# Fitting a minibinder to a YceI family protein

The binder covers a largely nonpolar, loop-rich surface on its target, a YceI family protein from Paracoccus sp.

Target sequence: MKRTIIAAAFAAVMPMAVLAQDTPDSGTYVFDSDHAQALFSWNHMVFSTSYGMVNGIEGQVVLDAENPANSTVEARFPAVSIQTVSPGLDEHLKSEDFFNGDGGEVTFVSTVVEPGEGNSARVTGDLTLNGQTHPVVLDMVLNHSGENPIAQKPAVGFTGTTIIKRSDFGLGAFVPAVSDEVQITLNVEAMKE

Starting binder, 83 residues: MNLLKNEEEYLYFLNSIQERVGVSEELARFFILFLDEVVESGDLNGYTKEDMKEFLEEKGIDYEKNKKSQDKLFDFYQRILIA

Two stretches of the target supply most of that surface, His44 to Phe47 and Ala173 to Ala177, joined by His92 and Asp97. Every structure and outcome here comes from computer prediction, with nothing measured at the bench. Each candidate makes one edit to the binder, starting from the best design so far.

## 1. Leu14→Ala

Binder Leu14, in helix 1, has no lasting contact with the target. Can shortening it matter?

Result: The candidate is predicted to bind better, and the edit is carried forward. Ala14 makes no lasting contact either, so the contacts do not explain the gain.

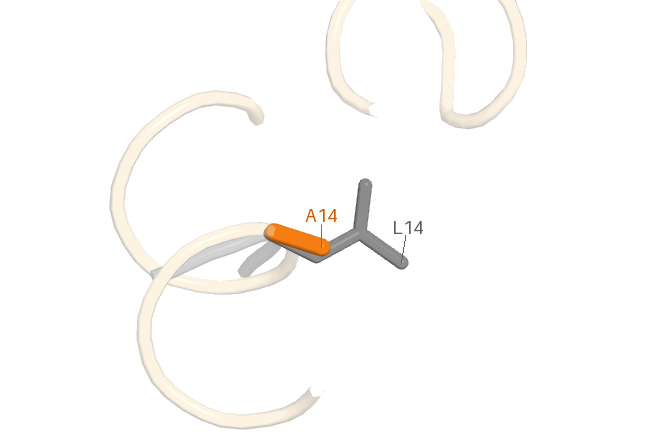
Leu14→Ala, with the old side chain gray and the new one orange; target residues, blue in other close-ups, are too distant to appear. Dashes in these pictures mark polar contacts in a single prediction; the text follows the consensus of the predictions, so the two can differ.

## 2. Leu81→Arg

In helix 4, binder Leu81 makes a backbone hydrogen bond to target His44. What happens with a charged side chain here?

Result: Predicted binding is about the same, so Leu81 stays. Arg81 keeps the bond, plausibly because a backbone bond needs no particular side chain. Binder Val39 loses contact with target Phe47, at no evident net cost.

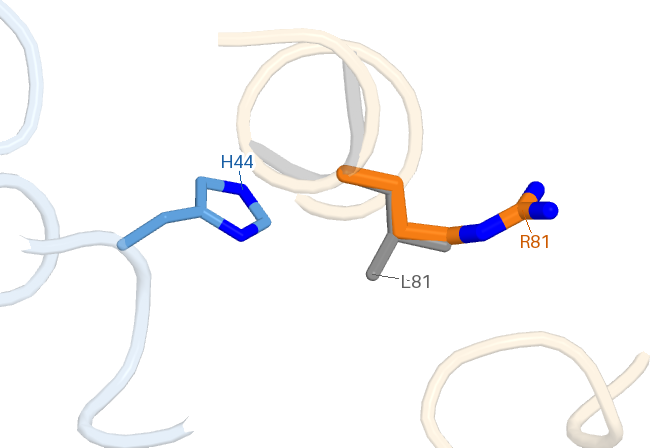
Leu81→Arg beside target His44.

## 3. Val39→Phe

Binder Val39, in helix 2, rests against target Phe47. How does an aromatic ring fare in its place?

Result: This design is predicted to bind far worse, and valine stays. Phe39 touches target Val46 as well as Phe47, but the ring may be too bulky for the two surfaces to settle together.

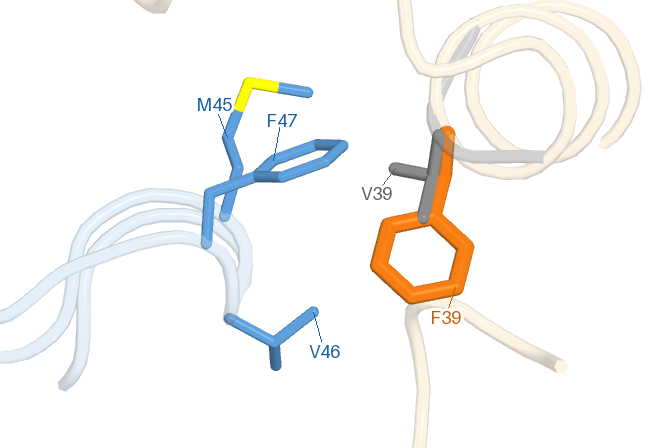
Val39→Phe with target Met45, Val46 and Phe47.

## 4. Glu9→Arg

Binder Glu9, in helix 1, lies against target Pro176. What does reversing its charge do?

Result: Far worse binding is predicted, and the edit is dropped. Arg9 still meets Pro176, but nearby contacts shift. Binder Leu4 loses that proline, and Leu3 moves onto it from target Met45 and Ala177, while binder Met1 and Ile80 pick up Ala177. Glutamate may help position the binder's N-terminal loop.

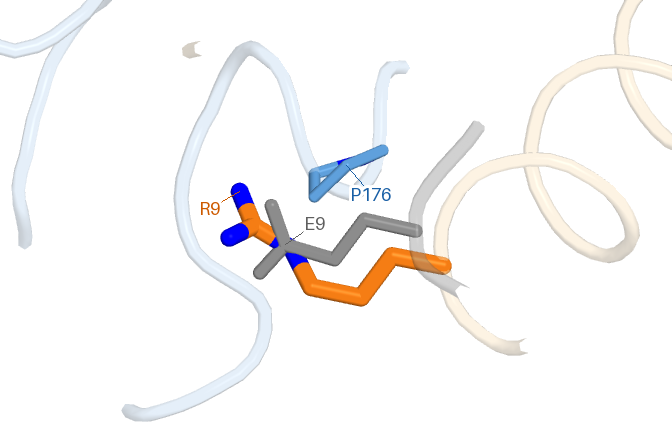
Glu9→Arg next to target Pro176.

## 5. Ile80→Met

From helix 4, binder Ile80 contacts target Met45 and Phe174 and makes a backbone hydrogen bond to target His44. Does an unbranched side chain change things?

Result: The candidate is predicted to bind better and becomes the best design so far. Met80 keeps those contacts, binder Phe13 now reaches target Phe174, and binder Ile82 gains a backbone hydrogen bond to target His92. Flexible, nonpolar methionine may let the surrounding interface fit more closely.

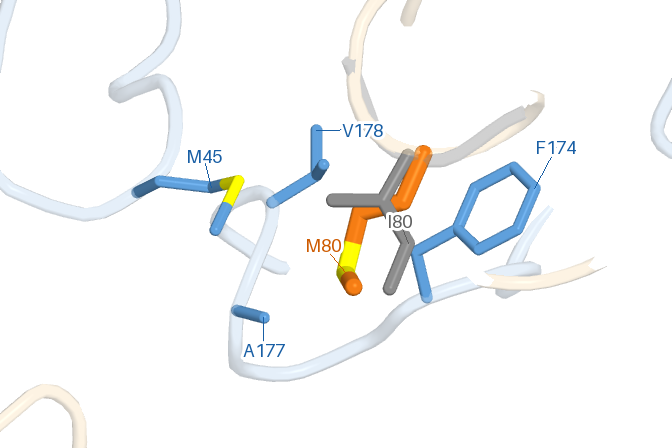
Ile80→Met among target Met45, Phe174, Ala177 and Val178.

## 6. Val39→Trp

Return to binder Val39 and its partner, target Phe47. What about tryptophan, which is large and can donate a hydrogen bond?

Result: It is predicted to bind far worse and is set aside. Trp39 contacts target Val46 and Phe47 and hydrogen-bonds to the backbone of target Met45, while binder Leu3 loses target Ala177. As with phenylalanine, the bulk probably costs more than the new contacts return.

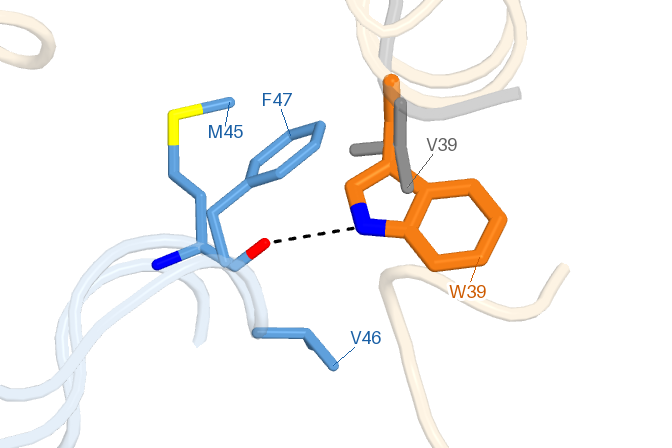
Val39→Trp with target Met45, Val46 and Phe47.

## 7. Tyr12→His

Binder Tyr12, in helix 1, leans on target Val175. How does a smaller, more polar ring compare?

Result: With histidine the design is predicted to bind worse, so tyrosine remains. His12 still touches Val175, and binder Ile82 gains contact with target Leu89. Histidine likely covers the nonpolar valine less well.

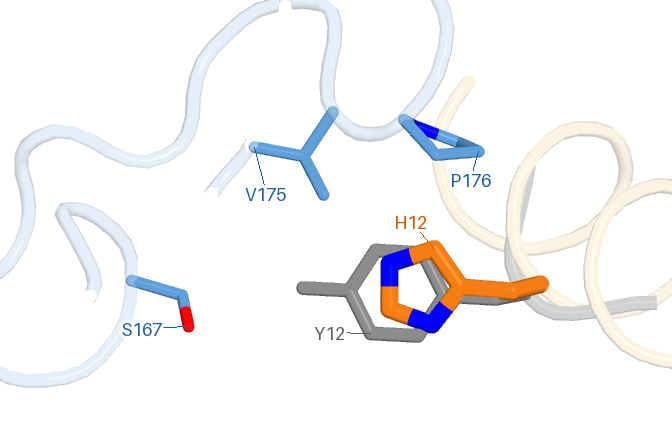
Tyr12→His near target Ser167, Val175 and Pro176.

## 8. Phe13→Leu

Binder Phe13, also in helix 1, spans target Phe174, Pro176 and Ala177. What if it stays hydrophobic but is no longer aromatic?

Result: Predicted binding is far worse, and the edit is discarded. Leu13 keeps only Pro176, although binder Met80 adds contact with Ala177. Leucine seems to lack the shape and reach to lie across this target loop.

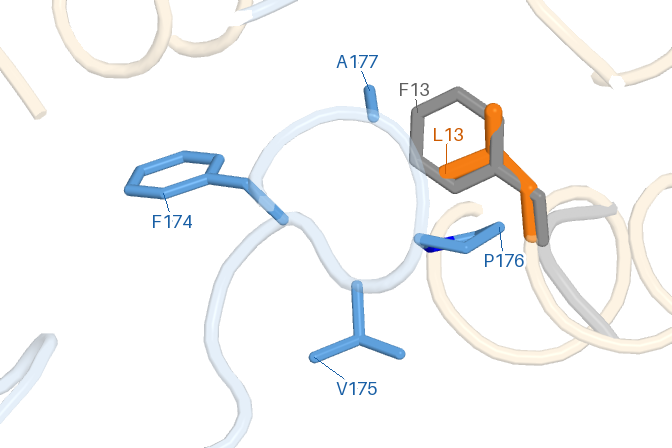
Phe13→Leu with target Phe174, Val175, Pro176 and Ala177.

## 9. Ile82→Arg

In the binder's C-terminal tail, Ile82 makes a backbone hydrogen bond to target His92. What does arginine do here?

Result: The candidate is predicted to bind worse, leaving Ile82 in place. Arg82 loses the bond and only grazes target Leu89 and His92, while binder Leu81 gains target Met45. The side chain may influence where the tail's backbone lies.

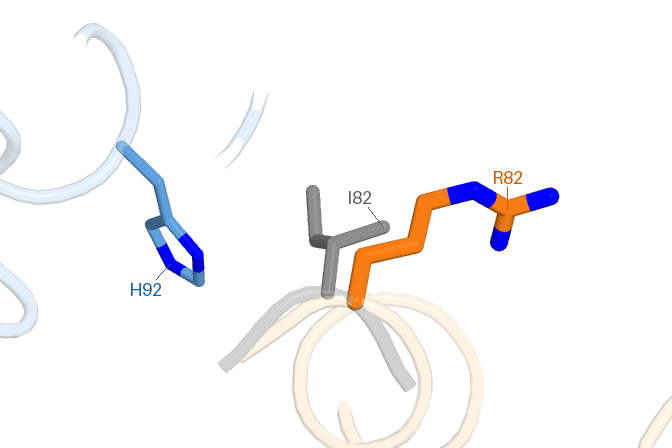
Ile82→Arg beside target His92.

## 10. Phe13→Trp

Consider binder Phe13 again, against target Phe174, Pro176 and Ala177. What comes of enlarging its ring?

Result: Tryptophan is predicted to make binding far worse, so phenylalanine stays. Trp13 keeps Pro176 and Ala177 but trades Phe174 for target Val175, hydrogen-bonding to its backbone. Binder Met80 gains Ala177, binder Glu9 loses Pro176, and binder Ile82 loses its bond to target His92. Both replacements give up Phe174, suggesting that phenylalanine's particular shape matters.

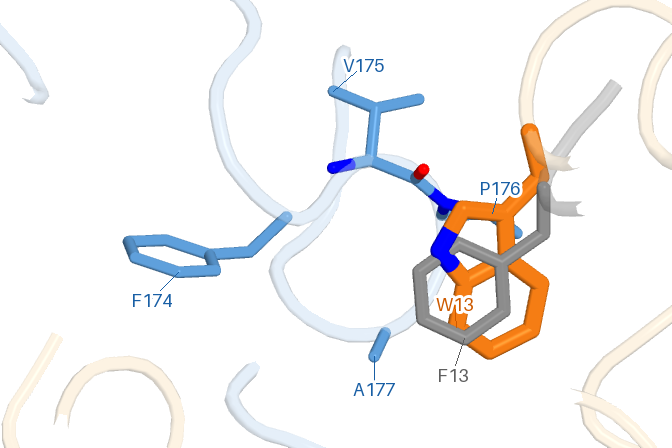
Phe13→Trp with target Phe174, Val175, Pro176 and Ala177.

## 11. Val39→Ser

Binder Val39 still sits against target Phe47. Where does a small, polar side chain lead?

Result: Worse binding is predicted, and valine is retained. Ser39 only brushes target Met45, Val46 and Phe47. Together with the aromatic edits, this suggests a site suited to something compact and nonpolar.

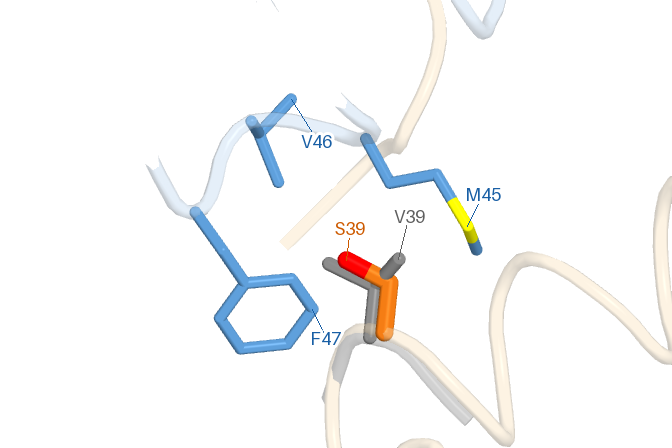
Val39→Ser with target Met45, Val46 and Phe47.

## 12. Ile61→Leu

Ile61 lies in a binder loop, without persistent target contact. Does moving its branch point have an effect?

Result: Predicted binding is essentially unchanged, and Ile61 stays. Leu61 also forms no stable contact, as seems reasonable for a conservative swap outside the interface.

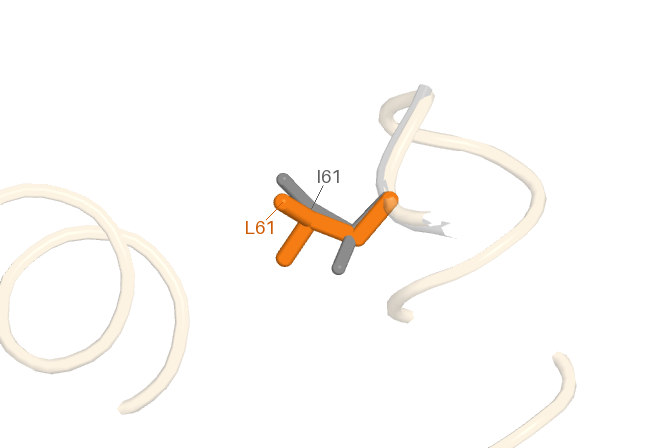
Ile61→Leu, with no target residue near enough to draw.

## 13. Leu4→Met

Leu4, in the binder's N-terminal loop, touches target Pro176. How does a longer, more flexible side chain do?

Result: This candidate is predicted to bind worse and is not kept. Met4 holds Pro176 and adds target Ala177, so the contacts alone do not account for the decline.

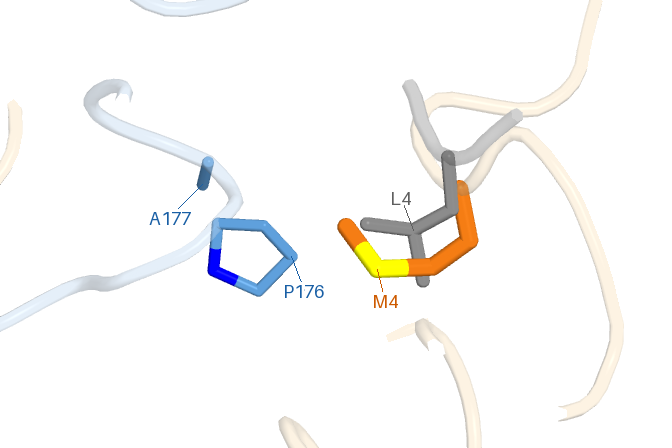
Leu4→Met next to target Pro176 and Ala177.

## 14. Glu9→Tyr

Binder Glu9 contacts target Pro176. What if an uncharged aromatic ring faces that proline?

Result: The design is predicted to bind far worse, so glutamate remains. Tyr9 touches the proline, but binder Leu4 loses it, and binder Leu3 loses target Met45. Arginine brings these same losses, which suggests that larger replacements here unsettle the N-terminal loop.

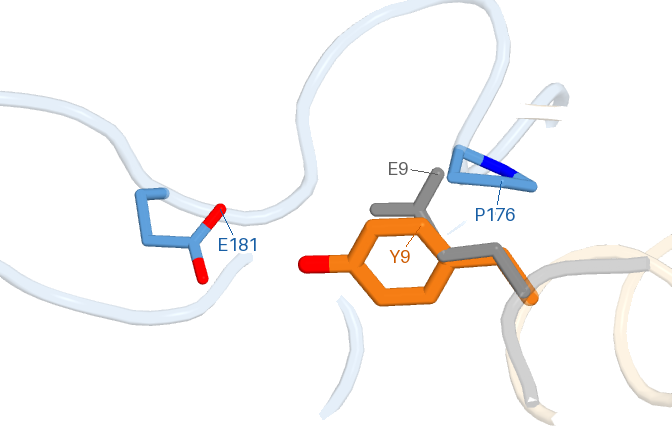
Glu9→Tyr near target Pro176 and Glu181.

## 15. Ala83→Met

Ala83, at the binder's C-terminus, rests on target Phe174. What follows from lengthening it?

Result: Binding is predicted to be worse, and alanine stays. Met83 contacts target Phe98, Phe174 and Val178 and makes backbone hydrogen bonds to target Trp42 and Ser50. Binder Arg79 gains contact with target His92, but binder Ile82 loses its bond to that histidine. Accommodating methionine may pull the tail into a less favorable position.

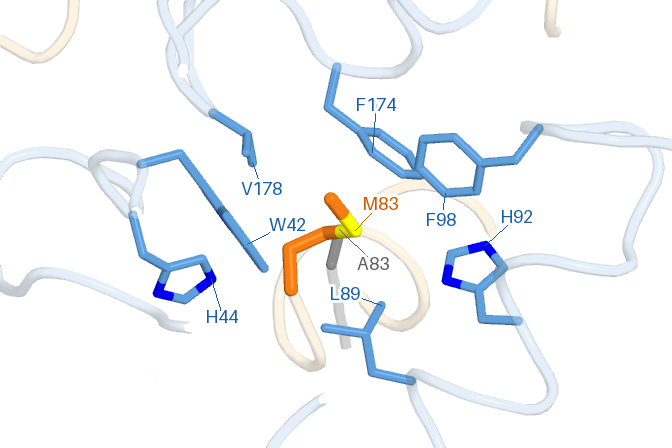
Ala83→Met among target Trp42, His44, Leu89, His92, Phe98, Phe174 and Val178.

## The final design

The best design overall carries Leu14→Ala and Ile80→Met. It is predicted to bind far better than the start, and its interface is modelled with confidence.

Final sequence: MNLLKNEEEYLYFANSIQERVGVSEELARFFILFLDEVVESGDLNGYTKEDMKEFLEEKGIDYEKNKKSQDKLFDFYQRMLIA

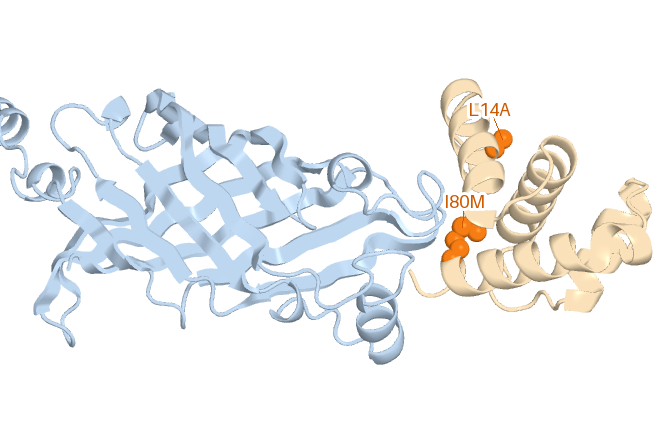
The final complex, with the target pale blue, the binder pale orange and the changed side chains as orange spheres.

## What does this target want from a binder?

The predictions favor closely sized, mostly nonpolar side chains. Along target Phe174 to Ala177, they prefer binder Phe13, Tyr12 and Leu4, with Leu3 alongside and glutamate at position 9. Target Phe47 is best served by compact binder Val39, and flexible binder Met80 bridges target Met45 and Phe174 while its backbone bonds to target His44. In the binder's tail, Ile82 and small Ala83 are favored, as is Ala14 outside the interface.

Binder Arg20, Leu44, Phe76 and Arg79 also make contact, the last through a salt bridge to target Asp97, but their alternatives are untested.

The predictions most disfavor aromatic bulk at binder position 39, leucine or tryptophan at 13, and arginine or tyrosine at 9. Ser39, His12, Met4, Arg82 and Met83 also lower predicted binding. Several of these edits add contacts or hydrogen bonds, so judge an edit by how the whole interface responds.